Minibinder design against a Eubacteriales LysM protein

The target was a LysM peptidoglycan-binding domain-containing protein from Eubacteriales.

Target sequence: MRIIAKEFNNPSNRLEFSWLPTEIKDNGGNVMFASYNLLDRGEFVRPSGNDLRKISWDGRFPGEARKEEPYLVSDWEAPEDCDDLLRQWASKRKKVKLTIENTNINKFTCYINNYSSTYTGGFGDIEYSIEWIAYKSLSVNVTKRSKTVKKQTKRAKKDYKTHIVKSGDTLWGIAAKYLGKGTRWKEIYKLNKSTIEKAAKAQGFKSSHNGHWIWPKTTLKLPKK

Starting minibinder sequence: MSEYQRRLNRLSRIALVLSADQDDEPSEETQEAIEETWDEEDEVADAAEEAGVELEPPEGMMPSGLPPSAGNGIPEDPDAYIRELREELSQ

Computed backbone of the complex, before any changes:
């Protein structure tokens, strides 16, 4: 069993839970029924909607002293980095795709409804409690003006593979070739925004239109496959 | 053209118009709208992958080395154009 969470529109921003929880609670999503009485026909019921599905568990991010333990099901990541990512997703109300292998939870679109964590012991572990709640698109027509404070957790700088834009390239085509999926072009744009916009301005345009337009000889960093 | 490709093209056109209607940096509200449209593109892409349908680059994405056409394809009334595209997507 593996538990994988990916940011909905930026799947390279992801977390795999290396230390599995002992119990996963899956509540809600049930059909709610309304009862009706007809004069001489008696009581009957019909579906009247669903409550929101919630997935929750208590878990632990293993400290560095535990990174070689045989019960870890994926590569070790520092507990602080895992905690920071979950806190960022929760505070910014980021949509997430949650997958729990060997269950019916597969690419489940959700938000973090609640997250808390505590440092424990001398091993550097972080104990946490998390609750995910189903995303519903009911907010599509709600126009609420709110200011969002941009907070980004900066990961340690990594060595990236690079690609030099050639005539005929699109970010879609580059993502399809090197990342395996054309829709991942947005990850390339976000990673290279400054470089792409600079190239657009050098050609006399106001912008690249969020990477819809790229120019030859632009060097792009590629996110991991 | 598949229905998945038609939906992707319309969503990409919406995102393009939203990003073209701004100065160098979109407002926070506009950037949220662009990201919501990108989320819908990802839903279409996931559905296409499950159906075994291969997607091509959306029509608004220009190959490198070709200039955008004169007029940029941006409508006189971007809000009305976006509303029309979203009505088409709801069908």
């Amino acid at each position: 069993m593996r538990i994988i969470a990916k940011e909905f529109n930026n799947p390279s921003n992801r977390l795999e839970f290396s230390w599995l929880p002992t119990e996963i609670k899956d509540n809600g999503g049930n059909v709610m029924f309304a009862s009706y009485n007809l004069l001489d026909r008696g009581e009957f019921v019909r579906p009247s909607g669903n409550d929101l599905r919630k997935i929750s568990w208590d878990g632990r991010f293993p400290g560095e002293a535990r990174k070689e333990e045989p019960y870890l099901v994926s590569d070790w990541e520092a507990p602080e980095d895992c905690d920071d990512l979950l806190r960022q997703w929760a505070s910014k109300r980021k949509k997430v795709k949650l997958t729990i292998e060997n269950t019916n939870i597969n690419k489940f679109t959700c938000y973090i409804n609640n997250y808390s964590s505590t440092y424990t012991g001398g091993f550097g572990d972080i104990e946490y409690s998390i609750e995910w709640i189903a995303y519903k698109s009911l907010s599509v027509n709600v126009t609420k003006r709110s200011k969002t404070v941009k907070k980004q957790t900066k990961r340690a700088k990594k060595d990236y593979k690079t690609h030099i834009v050639k005539s005929g390239d699109t970010l879609w085509g580059i993502a399809a070739k090197y990342l395996g999926k054309g829709t991942r072009w947005k990850e390339i744009y976000k990673l290279n925004k400054s470089t792409i916009e600079k190239a657009a301005k050098a050609q006399g345009f106001k912008s690249s239109h969020n990477g819809h337009w790229i120019w030859p000889k632009t060097t792009l960093k590629l996110p991991k496959k | 053209m598949s229905e998945y490709q038609r939906r992707l093209n319309r969503l990409s056109r919406i995102a393009l118009v939203l990003s073209a209607d701004q100065d160098d940096e979109p407002s926070e509200e506009t950037q949220e709208a662009i990201e919501e449209t990108w989320d819908e593109e990802d839903e279409v892409a996931d559905a296409a992958e499950e159906a075994g349908v291969e997607l091509e680059p959306p029509e608004g994405m220009m190959p490198s080395g070709l200039p955008p056409s004169a007029g940029n394809g941006i409508p006189e009334d971007p809000d009305a154009y976006i509303r029309e595209l979203r009505e088409e997507l709801s069908q």

All structures and binding outcomes described here were predicted by computer rather than measured.

The first variant, P57L, was predicted to boost binding greatly and became the working design. Pro57, in a binder loop, had packed against the target's Trp172. Leucine kept that contact and also reached the target's Thr170, so the longer, more flexible side chain probably covered this patch more fully. The binder shifted as well, gaining a salt bridge from its Glu36 to the target's Lys95 while losing polar contacts made by its Ser12 and Asp39.

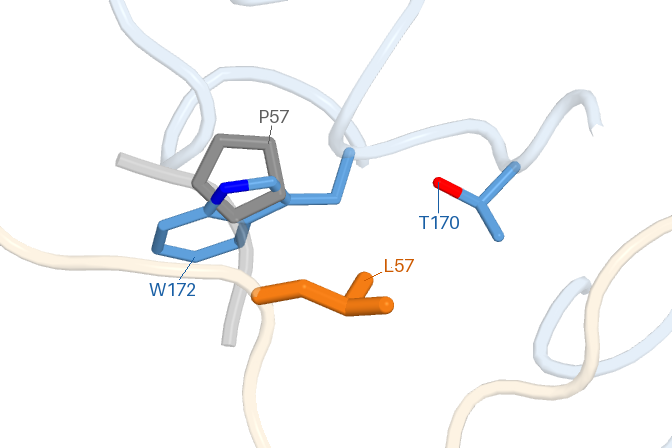
P57L beside Thr170 and Trp172, with the old side chain in gray, the new one in orange and target residues in blue. These views use one predicted model apiece and draw its polar contacts as dashes; the text follows the consensus of the predictions, so the two can differ.

E41Q, in the binder's second helix, left computed binding about level and was not kept. Glu41 had formed a salt bridge with the target's Lys186, whereas neutral glutamine only grazed that lysine, Thr183 and Trp185. The binder's Glu36 also lost its bridge to Lys95. Neither charge pair appeared essential.

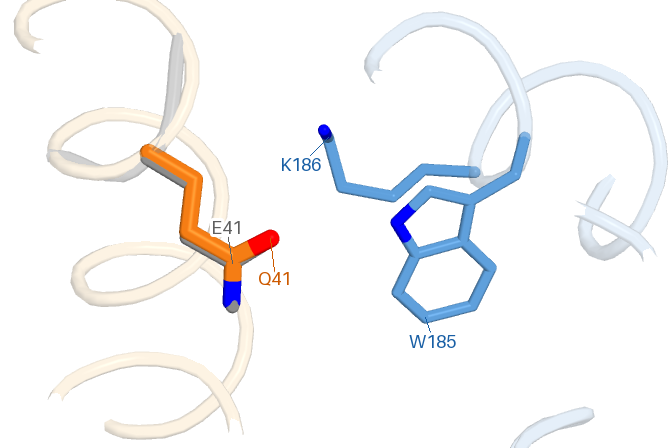
E41Q near the target's Trp185 and Lys186, with the old binder overlaid on the new pose.

The combination of N9D, Q31E and E41Q ranked better and became the working design. Binder positions 9 and 31, in the first and second helices, had no stable target contact before or after, and Gln41 again gave up the bridge to Lys186. In the shifted pose, the binder's Asp23 packed against the target's Lys206 and hydrogen-bonded to Ser207 and His209. Those contacts may have helped, as might the added negative charge near a lysine-rich target. E41Q alone had made little difference, but no single mutation could be credited.

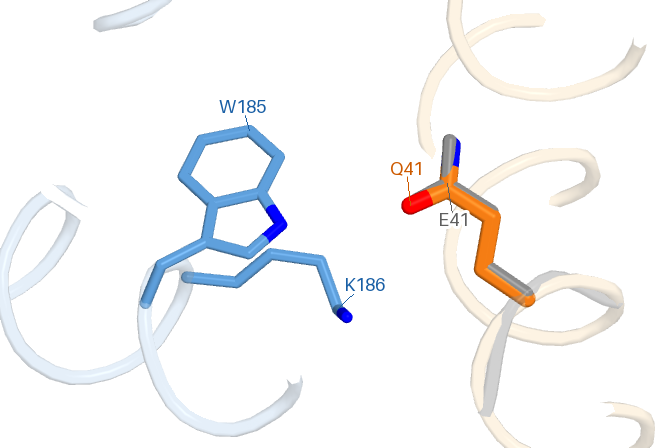
E41Q within the triple variant, shown with the target's Trp185 and Lys186 after superposing the old binder.

With D79A, in the binder's third helix, the ranking hardly moved and the working design stayed. Neither aspartate nor alanine made lasting contact with the target, consistent with a position that contributed little.

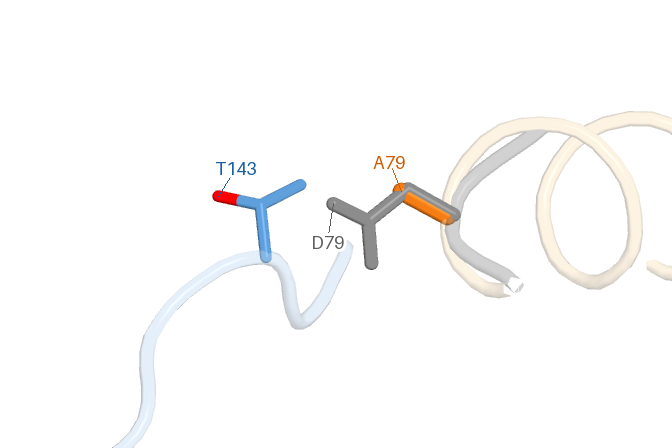
D79A and the target's Thr143, with the old binder overlaid on the new pose.

Computed binding went down sharply with A15L, which was dropped. Ala15, in the binder's first helix, had only brushed the target's His212. Leucine packed against it, but the binder's Ser19 and Ala20 lost their packing on Asn210 and His209, and its Gly60 lost a backbone hydrogen bond to His212. The larger side chain probably pushed the helix off this target loop, at a cost that new contacts elsewhere did not repay.

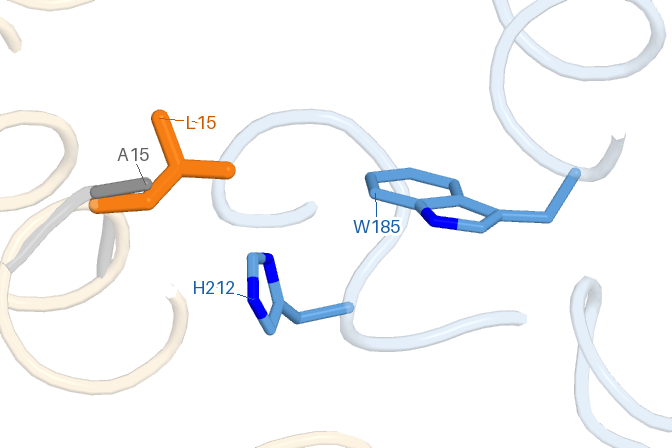
A15L beside the target's Trp185 and His212, with the old binder superposed.

S19Y, one helical turn along, was computed to be strongly unfavorable and was also discarded. Ser19 had nestled against the target's His209 and Asn210, hydrogen-bonding to the latter. Tyrosine kept the packing but not the bond, and the binder's Ala20 and Asp23 lost contacts with the same loop. The site seemed to suit a small polar group better than a bulky ring.

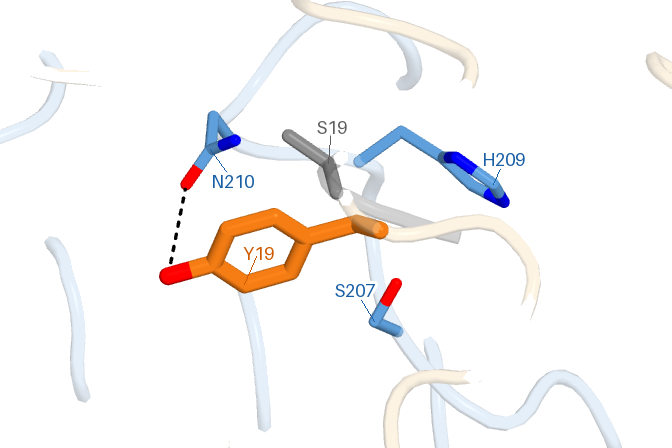
S19Y among the target's Ser207, His209 and Asn210, with the old binder overlaid on the new pose.

E56Y had no appreciable effect on predicted binding and was not carried forward. Glu56, in the binder loop, had only skimmed the target's Trp172, and tyrosine did the same. Being near a tryptophan was evidently not enough for an aromatic ring to stack on it.

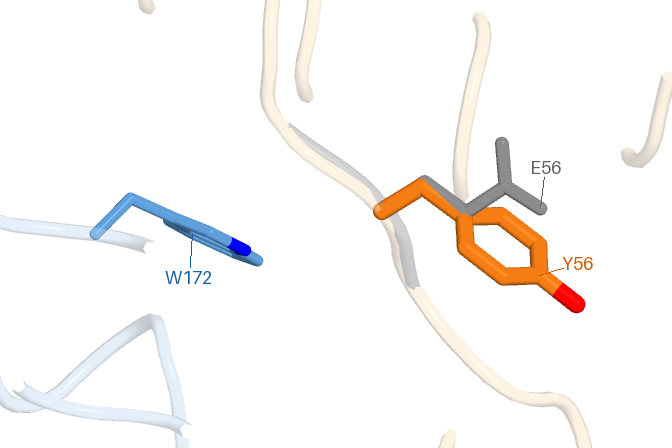
E56Y near the target's Trp172, with the old binder superposed.

P58W ranked far worse, so the working design was retained. Pro58, in the same binder loop, had rested on the target's Trp172, while the new tryptophan packed on Thr170 instead. The binder's Trp38 also lost contact with the target's Tyr189. Proline probably supplied both a compact surface for the Trp172 ring and a backbone restraint that held the loop in place.

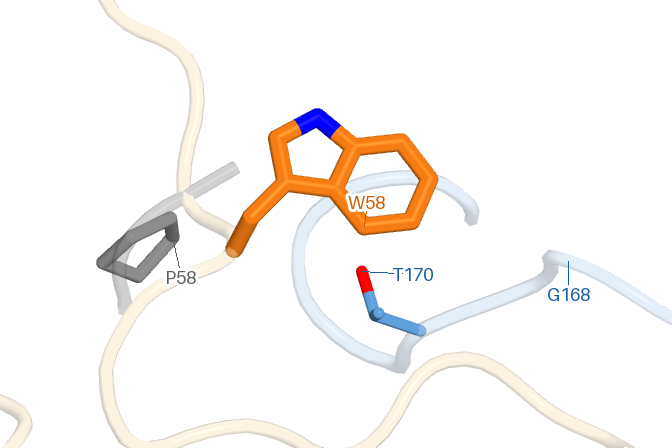
P58W with the target's Gly168 and Thr170, the old binder overlaid on the new pose.

P68D was predicted to improve binding and was adopted as the working design. Pro68, further along the binder loop, had packed on the target's Phe205 and Trp213, whereas aspartate made no persistent contact. As the pose adjusted, the binder's Leu16 reached Trp213, Met61 regained packing on His212, and the backbone hydrogen bond of Gly60 moved from His212 to Trp213. Removing the proline may have let the loop settle more favorably, since the aspartate's own contacts offered no explanation.

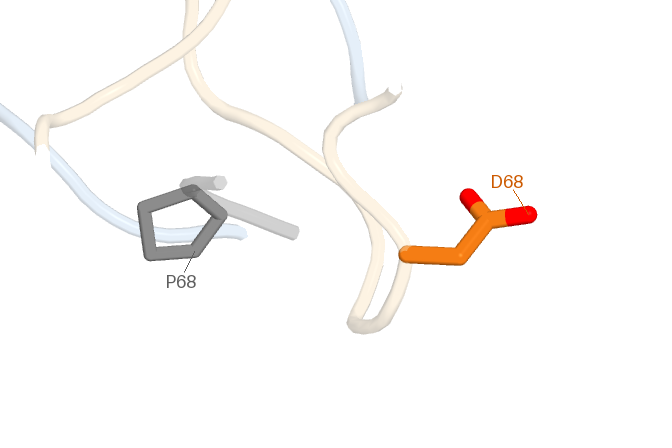
P68D with the old binder superposed and no target residue close enough to draw.

E29I was computed to be roughly neutral and was left out. This position in the binder's second helix had no steady target contact with either residue, so the added hydrophobic surface apparently found no partner.

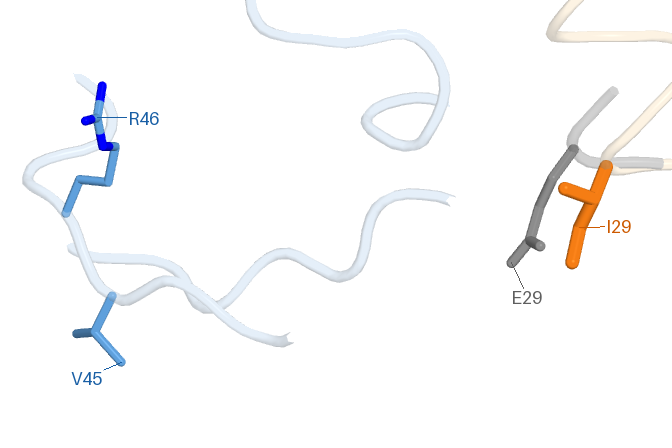
E29I with the target's Val45 and Arg46.

Together, D24E, E56D and P58R were predicted to diminish binding greatly and were not kept. In the binder's first helix, Glu24 preserved the salt bridge that Asp24 had made with the target's Lys206. In the loop, Asp56 lost a faint contact with Trp172, and Arg58 gave up proline's packing on that ring, only grazing Gly168 and Thr170. The binder's Trp38 also came away from Tyr189 and Lys190. The resemblance to P58W made the loss of Pro58 a plausible cause, although this variant did not isolate it.

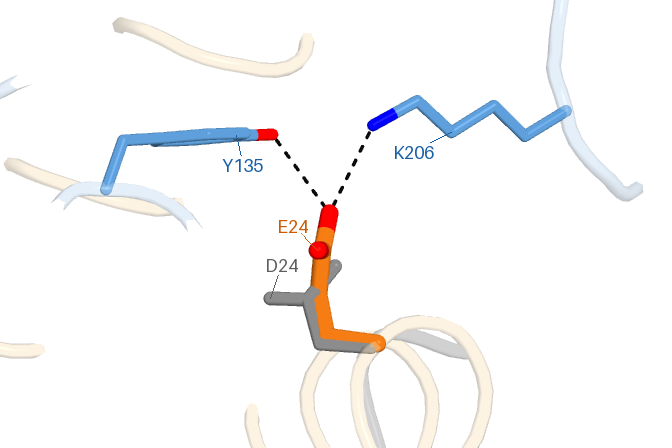
D24E with the target's Tyr135 and Lys206, the old binder overlaid on the new pose.

A variant carrying L18K, I34V and R86F, one in each binder helix, ranked much worse and was set aside. Position 18 had no stable target contact either way, Val34 lost isoleucine's light touch on the target's Asn210, and Phe86 just reached Leu138, where arginine had made no steady contact. The binder adopted a different pose. These small contact changes did not explain the drop, though altered packing within the binder might have contributed.

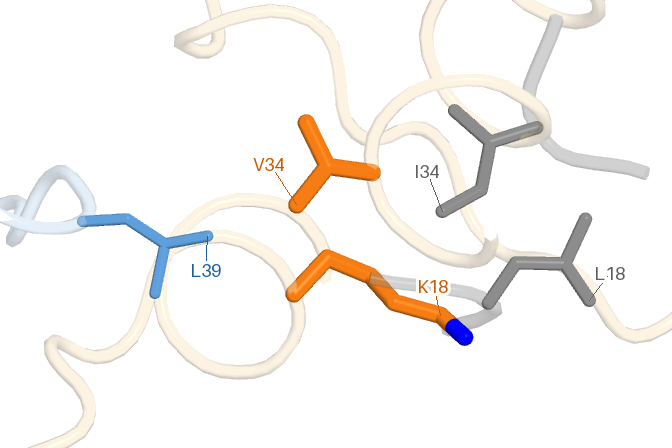
L18K and I34V with the target's Leu39, after superposing the old binder.

Computed binding held about steady with E43Q, which was not adopted. In the working design, Glu43 of the binder's second helix had no lasting target contact, and neither did glutamine, so its charge seemed dispensable.

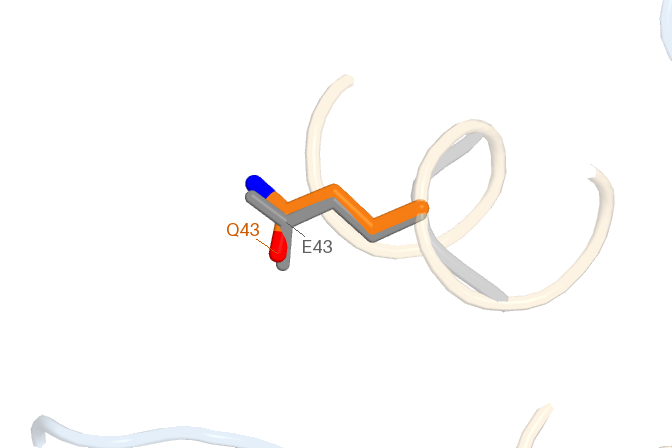
E43Q with the old binder overlaid on the new pose and no target residue within drawing range.

E56R ranked about the same as the working design, which stayed in place. Arginine made only glancing contact with the target's Trp172, as glutamate and tyrosine had. Tolerance of even a charge reversal suggested that this binder side chain lay at the edge of the interface.

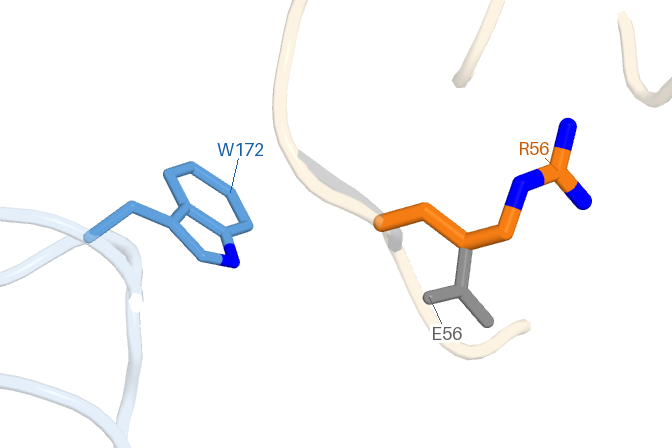
E56R near the target's Trp172, with the old binder superposed.

R10V was predicted to impair binding and was dropped. Neither residue at this position in the binder's first helix held a target contact. However, the binder's Leu16 and Gly60 lost their contacts with Trp213, partly undoing the rearrangement seen with P68D, and its Ile74 left Phe205. The effect was presumably indirect, perhaps because valine favors helices less than arginine does.

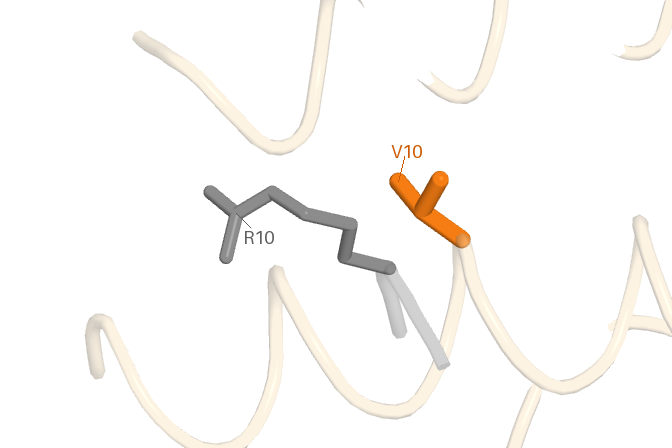
R10V with the old binder overlaid on the new pose and no target residue near enough to show.

The best design overall carried N9D, Q31E, E41Q, P57L and P68D. It ranked far better than the starting design, and its interface was predicted with confidence.

Final sequence: MSEYQRRLDRLSRIALVLSADQDDEPSEETEEAIEETWDEQDEVADAAEEAGVELELPEGMMPSGLPDSAGNGIPEDPDAYIRELREELSQ

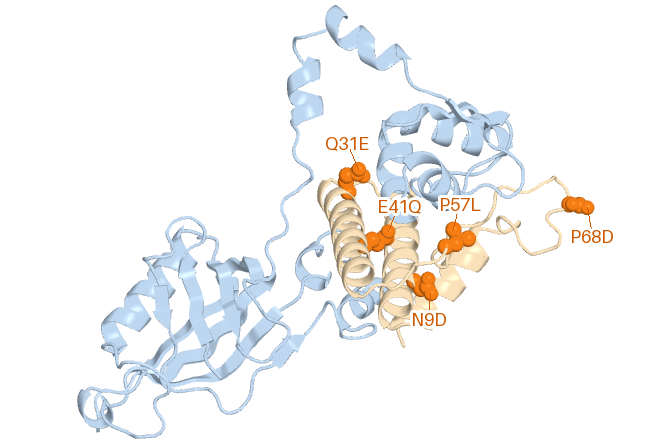
The whole final complex, with the target in pale blue, the binder in pale orange and side chains that differ from the start as orange spheres.

The predictions favored a binder that covered the target's aromatic residues with nonpolar side chains. Binder residues Leu8, Leu55, Leu57, Pro58 and Met61 surrounded Trp172, with leucine preferred over proline at 57. Leu16, Met62, Ile74, Pro75, Pro78 and Tyr81 covered Trp213, while Trp38 lay against the target's Trp185, Lys186, Tyr189, Lys190 and Asn210. Backbone hydrogen bonds from the binder's Gly60, Met62 and Ser64 secured its loop, and acidic Asp24, Asp42 and Glu49 paired with the target's Lys206, Lys186 and Lys181, respectively.

Against the target's His209 to His212 loop, the predictions favored small binder residues, namely alanine at 15 and a hydrogen-bonding serine at 19. They also favored aspartate over proline at 68, while positions 29, 43, 56 and 79 tolerated the substitutions tried. The changes to avoid, by these predictions, were added bulk at 15 or 19, a large residue in place of Pro58, and valine at 10.